Designing an antibody Fv against an Arthrobacter META domain-containing protein

The site on this META domain-containing protein from Arthrobacter poses a mixed chemical problem. Glutamates, an aspartate and arginines lie alongside a stretch rich in methionine and threonine, so a binder has to cover nonpolar surface while accommodating charges of both signs. All structures and verdicts on binding here are computed, not measured.

Target: MRTRFTFLALALLLGAAACAADPGGSGSPASPDDSGSGGPSPSSSAAGSAAGTWGNPENTREPSLELHEDGRLTGTDGCNRLMGQWALEEGKVIFKEVAMTMMACPDVDQWLASAVSAVPAADTLLVYDGAGNEIGTLTR

Starting Fv: VH: QVQLQQSGPGLVKPSQTLSLTCAISGDSVTSSNVAWNWIRQSPSRGLEWLGRIFGNGKAPNDYALSVKSRITINPDTSKNQFSLQLNSVTPEDTAVYYCARQLFQGYMAIDIWGQGTLVTVSS VL: DIQMTQSPSSLSASVGDRVTITCRASQTIYKELAWYQQKPGKAPKLLIYAASTLQSGVPSRFSGSGSGTDFTLTISSLQPEDFATYYCQQDRYLSTFGQGTKVEIK

Structure prediction before any mutation:
Amino acid sequence: MRTRFTFLALALLLGAAACAADPGGSGSPASPDDSGSGGPSPSSSAAGSAAGTWGNPENTREPSLELHEDGRLTGTDGCNRLMGQWALEEGKVIFKEVAMTMMACPDVDQWLASAVSAVPAADTLLVYDGAGNEIGTLTR
Amino acid sequence: QVQLQQSGPGLVKPSQTLSLTCAISGDSVTSSNVAWNWIRQSPSRGLEWLGRIFGNGKAPNDYALSVKSRITINPDTSKNQFSLQLNSVTPEDTAVYYCARQLFQGYMAIDIWGQGTLVTVSS
Amino acid sequence: DIQMTQSPSSLSASVGDRVTITCRASQTIYKELAWYQQKPGKAPKLLIYAASTLQSGVPSRFSGSGSGTDFTLTISSLQPEDFATYYCQQDRYLSTFGQGTKVEIK
């Protein structure tokens, strides 16, 4: 019985390079009060700085998210308001207890409504559904 | 057509719990396109949003940071009402309290207010 | 918290005057701003939402403008029933109100 199946591995390794977090300071080189630190750590890791605005909230017909530092999320899928919680788990943003309003917008691609998780990069948030498919991206 | 009727005591002693109820007619507390808010007003603080619950029940409640440790807002689907509980009150909690409907249509808008209930916190 | 600052705190005006009230957010709220009118002993009444959208049943002499941090409510020709206190409100995150602007008869 032949059971050897070779699946082509999808290379999803293009995540943000910097996983190192700076202690308490901004992700920048030494300021006047931080001179003489050890060698510079990689700063501004997208995994360590997932909080903030993703997408453009000025355009209410396009998706956007606000990942608040207190673990709440707000946003829109271009039609309905999203609200819920998020957490950073093993370098991934996990969306939790997400609810949305119930308007019909037949001319809007509401892909963000299916979001379960995301992988942050410096300027890009790659968003995934419950099956692990990439369903879209948001930029900042 | 949608109306909000408030009820609850107008006098509460310090350290006790302030409890108010808002009865809804012409809409449902579980309506998925609305949120139900409590807002208060005093001469010293003006209008102060306290918190809200969402009709669809899936979103977590939102509470203002200033009262987050003391506030609870609950629906009562059997009576078509929602309530405010504010624990450990002080005279600083003296205000007119409003319940209010927030309708979602792209942007959120608080379009219907109750009549207000003056609550005095005093010994 | 996002702080909302209204200006002026009060003003005196005559019937027929153009009245302008400003509201400034401590950080961008995009267009997530509403304006309310309140008369003594009454609950606030919604005038404008989404910075510039007039609520149904509100007279067209009321208008709103702005985006980001700076917003304006305008009453193009003040009427006797417009003497009231006006409030702005942000609902970008953890809603907050401005301190109010009292419009009084001159």

Numbering runs sequentially along each chain, not by an antibody scheme. Antibody residues carry VH or VL, and residues without a chain label belong to the target. Each design is built on, and compared with, the best design so far.

1. VL Y93->H comes out behind the starting design in the prediction. This CDR-L3 tyrosine lies against H68, R72 and T74 and hydrogen-bonds to D70 and R72. Histidine yields no reliable model of the complex, perhaps because its shorter ring cannot span the same partners.

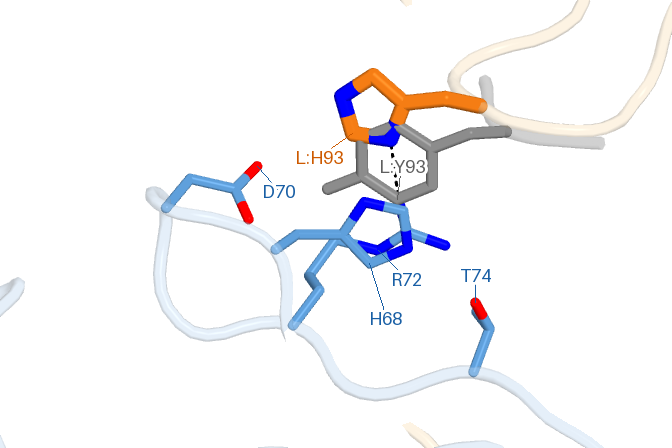
VL Y93->H near target H68, D70, R72 and T74, with the old side chain gray, the new one orange and target residues blue. Throughout, dashed lines are the polar contacts of just the one model drawn; the text counts only contacts that most of the models share.

2. With VL E32->D, the design falls behind in the prediction. The CDR-L1 glutamate forms a salt bridge with R81, while the aspartate variant cannot be placed with confidence. The charge is unchanged, so the shorter reach may be the problem.

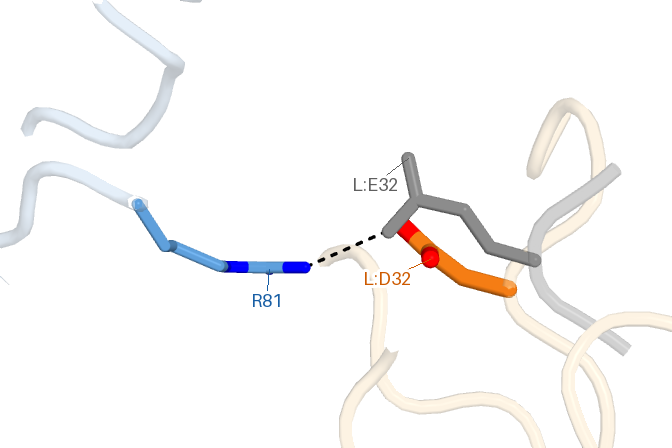
VL E32->D beside target R81.

3. VH Q105->L also comes out behind in the prediction. This CDR-H3 glutamine only grazes M103. Leucine might seem a good partner for methionine, but no dependable binding mode emerges, and so light a contact does not explain why.

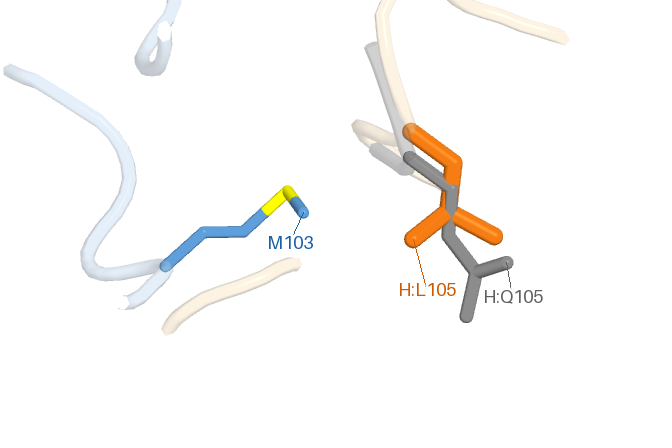
VH Q105->L beside target M103.

4. The prediction puts VH P60->R behind. The CDR-H2 proline brushes G84, Q85 and E97. Arginine could in principle pair with E97, yet its complex is uncertain. Proline's rigidity may help shape the loop.

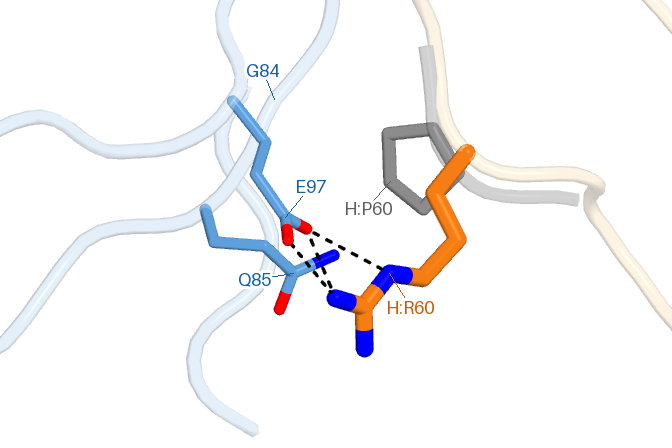
VH P60->R near target G84, Q85 and E97.

5. VH G106->E comes out far ahead in the prediction and becomes the best design so far. The CDR-H3 glycine hardly reaches M103, whereas glutamate rests against T60 and hydrogen-bonds to it, as suits a carboxylate beside a threonine. The Fv also shifts: VH N33 hydrogen-bonds to the M102 backbone, VH P60 meets R72 through packing and a backbone hydrogen bond, and VH M108 leaves R81. The gain probably reflects both the new contact and this repositioning.

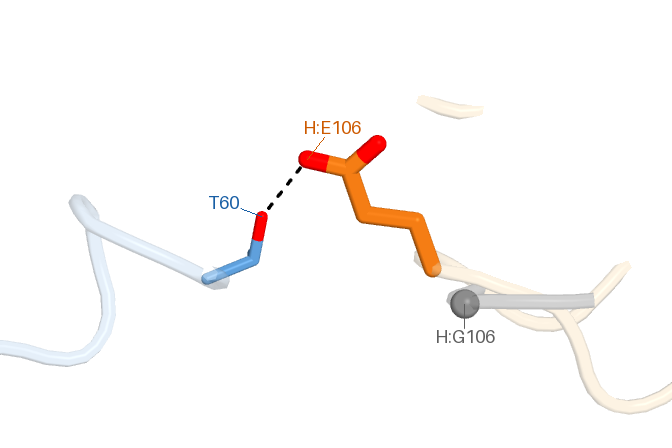
VH G106->E beside target T60.

6. VL Y30->D lands far behind in the prediction. The CDR-L1 tyrosine covers P57 and E58, and without it no trustworthy complex is found. Aspartate removes a ring that suits proline and would put negative charge near E58, both plausible costs.

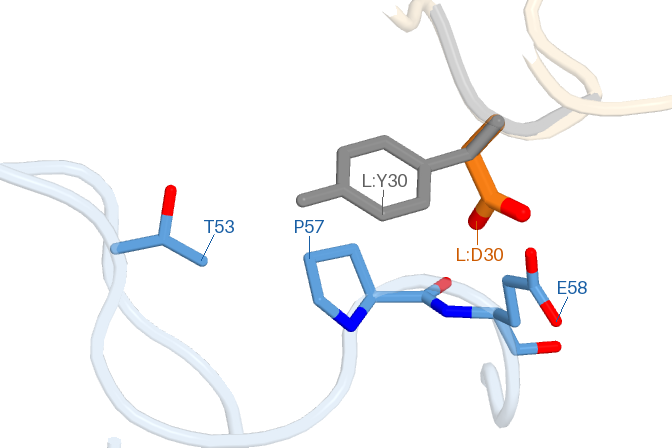
VL Y30->D laid onto the earlier design's pose, near target T53, P57 and E58.

7. For VH S32->D, the prediction places the design behind. The CDR-H1 serine fits against M102, but aspartate only skims it as the Fv moves and VH M108 returns to R81. A carboxylate is probably a poor neighbor for methionine.

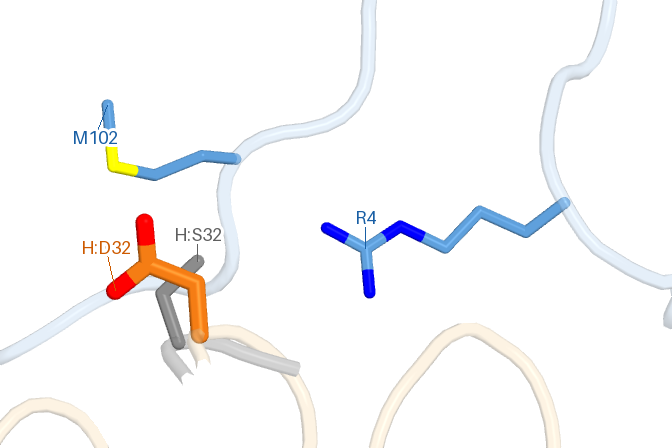
VH S32->D with target R4 and M102, the old binder laid onto the new pose.

8. VH A35->F moves ahead in the prediction and is carried forward with VH E106. The CDR-H1 alanine has no consistent contact, while phenylalanine reaches R81, M83 and T101, and VH F54 gains M100 and T101. There are costs: VH F104 leaves M83, the VL E32 salt bridge disappears, and positively charged VH R52 comes close to R81. Filling the gap with a ring, which suits methionine and the flank of arginine, apparently outweighs them.

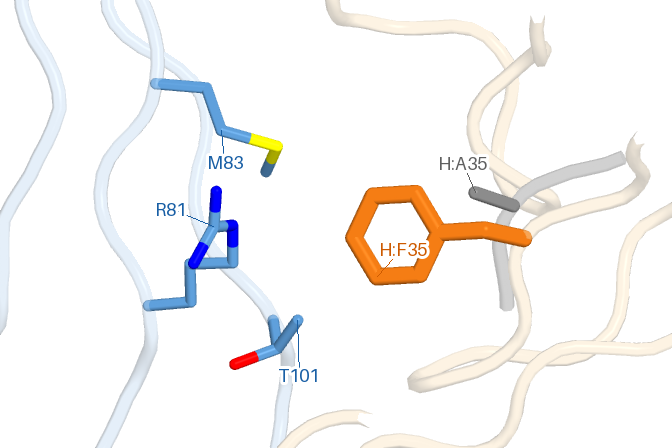
VH A35->F among target R81, M83 and T101.

9. VH F104->R comes out far behind in the prediction. This CDR-H3 ring nestles among N80, R81, T101 and M103. Arginine leaves the binding mode unresolved, probably because it gives up aromatic packing and brings positive charge toward R81.

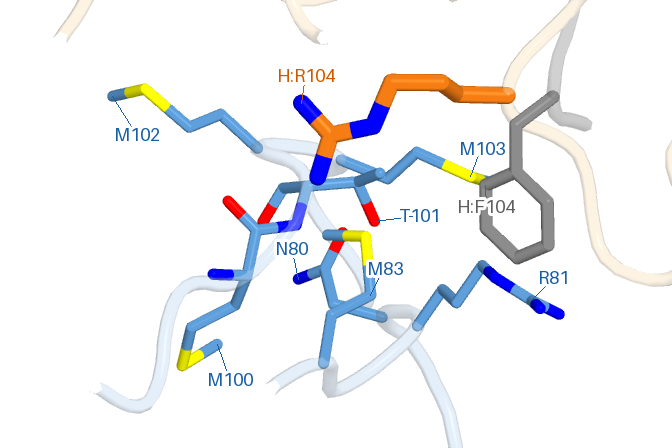
VH F104->R laid onto the earlier design's pose, near target N80, R81, M83 and M100 to M103.

10. VL Y30->D, now in the design carrying VH F35, again finishes far behind in the prediction. Tyrosine still lies over P57 and E58, and aspartate again gives no credible complex. The added VH packing does not appear to compensate.

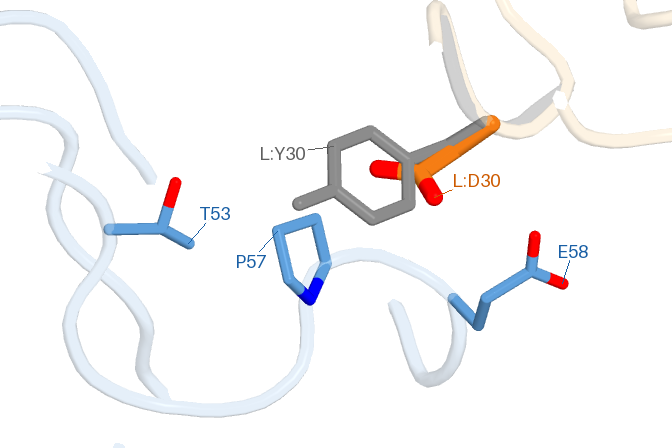
VL Y30->D laid onto the earlier design's pose, with target T53, P57 and E58.

11. The prediction leaves VL Y30->H far behind too. Histidine keeps a ring and avoids negative charge, yet no reliable arrangement replaces the one with tyrosine against P57 and E58. Repulsion alone therefore seems insufficient to explain this position, and tyrosine's larger surface probably matters.

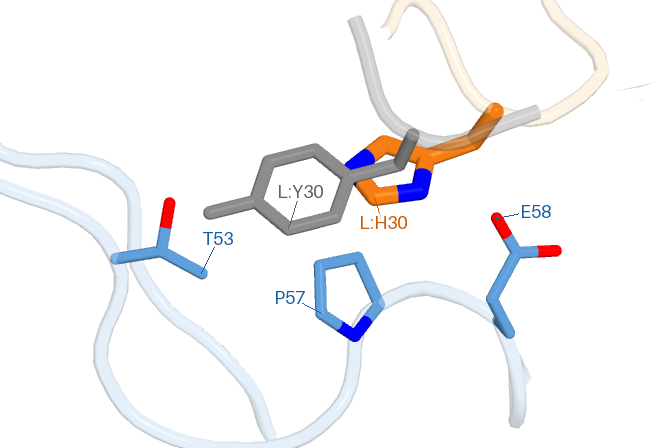
VL Y30->H near target T53, P57 and E58.

12. With VH F54->Q, the design drops far behind in the prediction. The CDR-H2 phenylalanine covers M83, M100 and T101, while glutamine merely brushes A99. As the Fv shifts, VH S32 and VH N33 lose M102, and VH F35 loses R81. VH F104 and VH M108 take up M83 and the VL E32 salt bridge returns, but these seem poor replacements for a ring on this largely nonpolar patch.

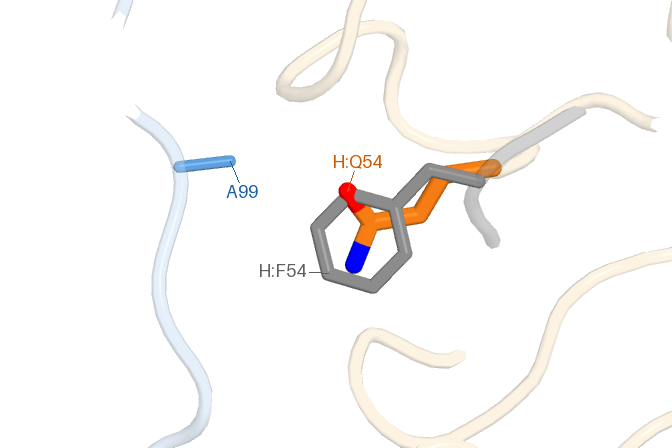
VH F54->Q beside target A99, the old binder laid onto the new pose.

13. VH Q105->A ends up behind in the prediction. Alanine, like glutamine, makes only a glancing contact with M103, so the contacts offer no explanation. Since leucine also lost ground, the polar side chain may support CDR-H3 indirectly.

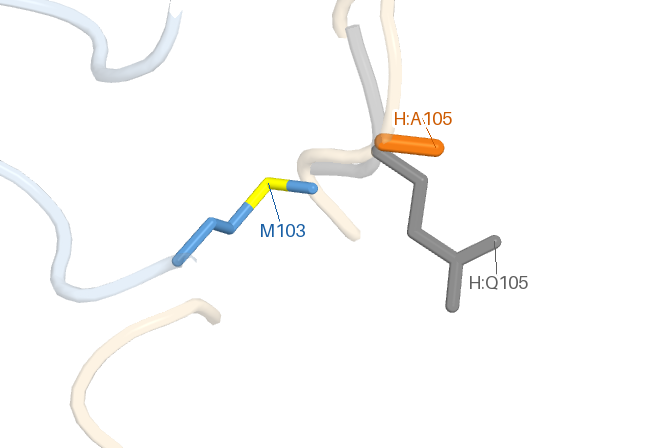
VH Q105->A beside target M103.

14. VL K31->T comes out far behind in the prediction. The CDR-L1 lysine just reaches E58, and threonine has no lasting contact. VH E106 gains M103 and the VL E32 salt bridge reappears, but VH S32 loses M102 and VH F35 loses R81 and T101. Positive charge near E58 may help orient the Fv, although the faint direct contact hardly accounts for so large a change.

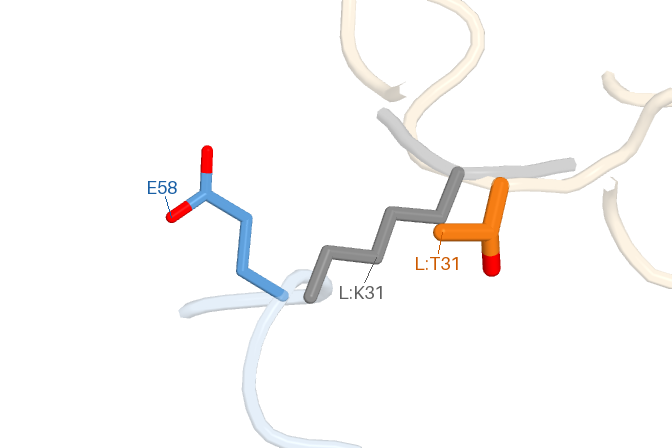
VL K31->T beside target E58.

15. The prediction sets VH N33->E behind. The CDR-H1 asparagine hydrogen-bonds to the M102 backbone, whereas glutamate, which cannot ordinarily donate such a bond, finds no steady partner. In the shifted complex, VH F104 gains M83 and M100, and VH E106 makes a backbone hydrogen bond with R81. However, VH S32 loses M102 and VH F35 loses R81 and T101, suggesting that CDR-H1 is unseated.

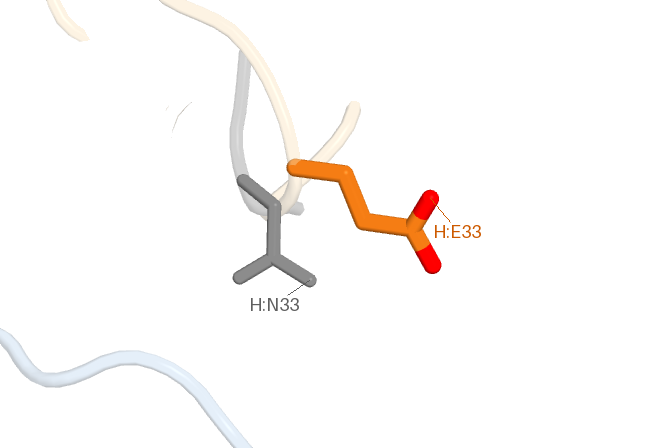
VH N33->E, the old binder laid onto the new pose, with no target residue close enough to draw.

16. VH F54->W comes out about level in the prediction, so phenylalanine stays. Tryptophan lies against A99 and M100 instead of M83, M100 and T101, and VH F35 loses R81. Taken with the glutamine result, this suggests that a ring matters here but extra bulk adds nothing.

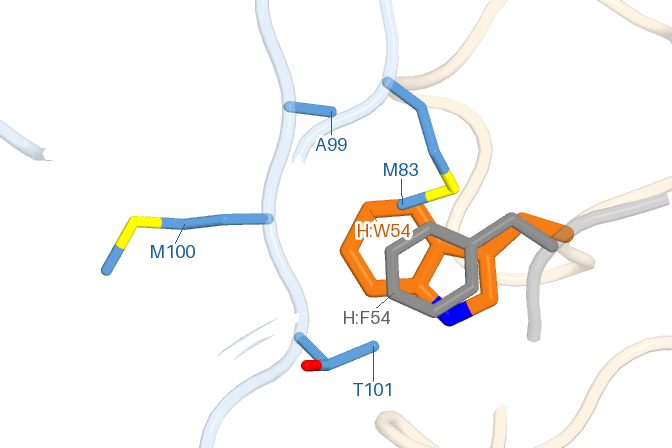
VH F54->W among target M83, A99, M100 and T101.

17. VH N56->F pulls ahead in the prediction and is kept. By now the CDR-H2 asparagine only skims M100 and M102, while phenylalanine settles against M102. VH S32 trades its packing there for a backbone-to-backbone hydrogen bond, and VH N33 loses its bond to M102. Covering the methionine with a ring plausibly repays that exchange.

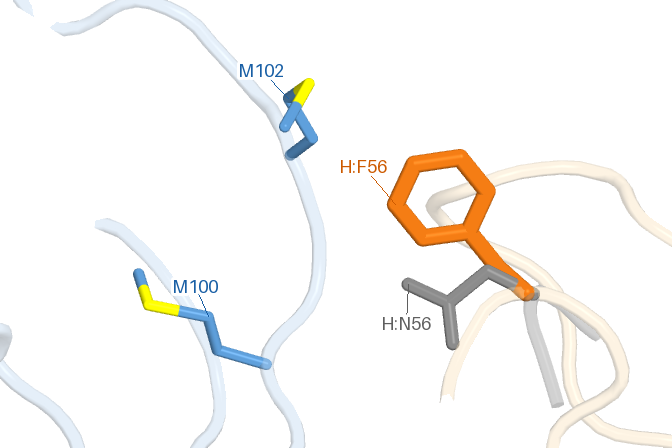
VH N56->F near target M100 and M102, the old binder laid onto the new pose.

The best design overall carries VH A35->F + VH N56->F + VH G106->E. It comes out far ahead of the start in the prediction, with a confidently modelled interface.

Final Fv: VH: QVQLQQSGPGLVKPSQTLSLTCAISGDSVTSSNVFWNWIRQSPSRGLEWLGRIFGFGKAPNDYALSVKSRITINPDTSKNQFSLQLNSVTPEDTAVYYCARQLFQEYMAIDIWGQGTLVTVSS VL: DIQMTQSPSSLSASVGDRVTITCRASQTIYKELAWYQQKPGKAPKLLIYAASTLQSGVPSRFSGSGSGTDFTLTISSLQPEDFATYYCQQDRYLSTFGQGTKVEIK

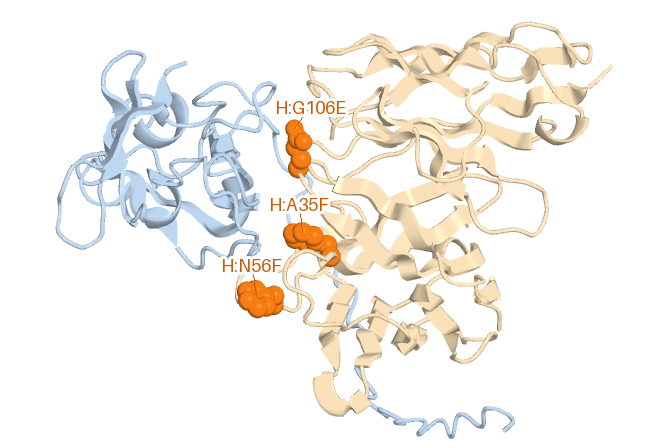
The final complex, with the target pale blue, the Fv pale orange and side chains that differ from the start as orange spheres.

For this target, the predictions favor aromatic cover over R81, M83 and the stretch from A99 to M103, supplied by phenylalanines at VH 35, 54, 56 and 104. Tryptophan is tolerated at VH 54. They also favor glutamate at VH 106 to hydrogen-bond with T60, tyrosine at VL 30 over P57 and E58, and tyrosine at VL 93 against H68, D70, R72 and T74. The final model adds salt bridges from VL R92 to E66 and VH D62 to R72, though neither position was varied.

The predictions disfavor glutamine at VH 54, arginine at VH 104, acids at VH 32 or 33 near M102, and smaller replacements for either VL tyrosine or for VL E32. They also favor retaining VH P60, VH Q105 and VL K31, each of which proved sensitive to substitution while making only light contact.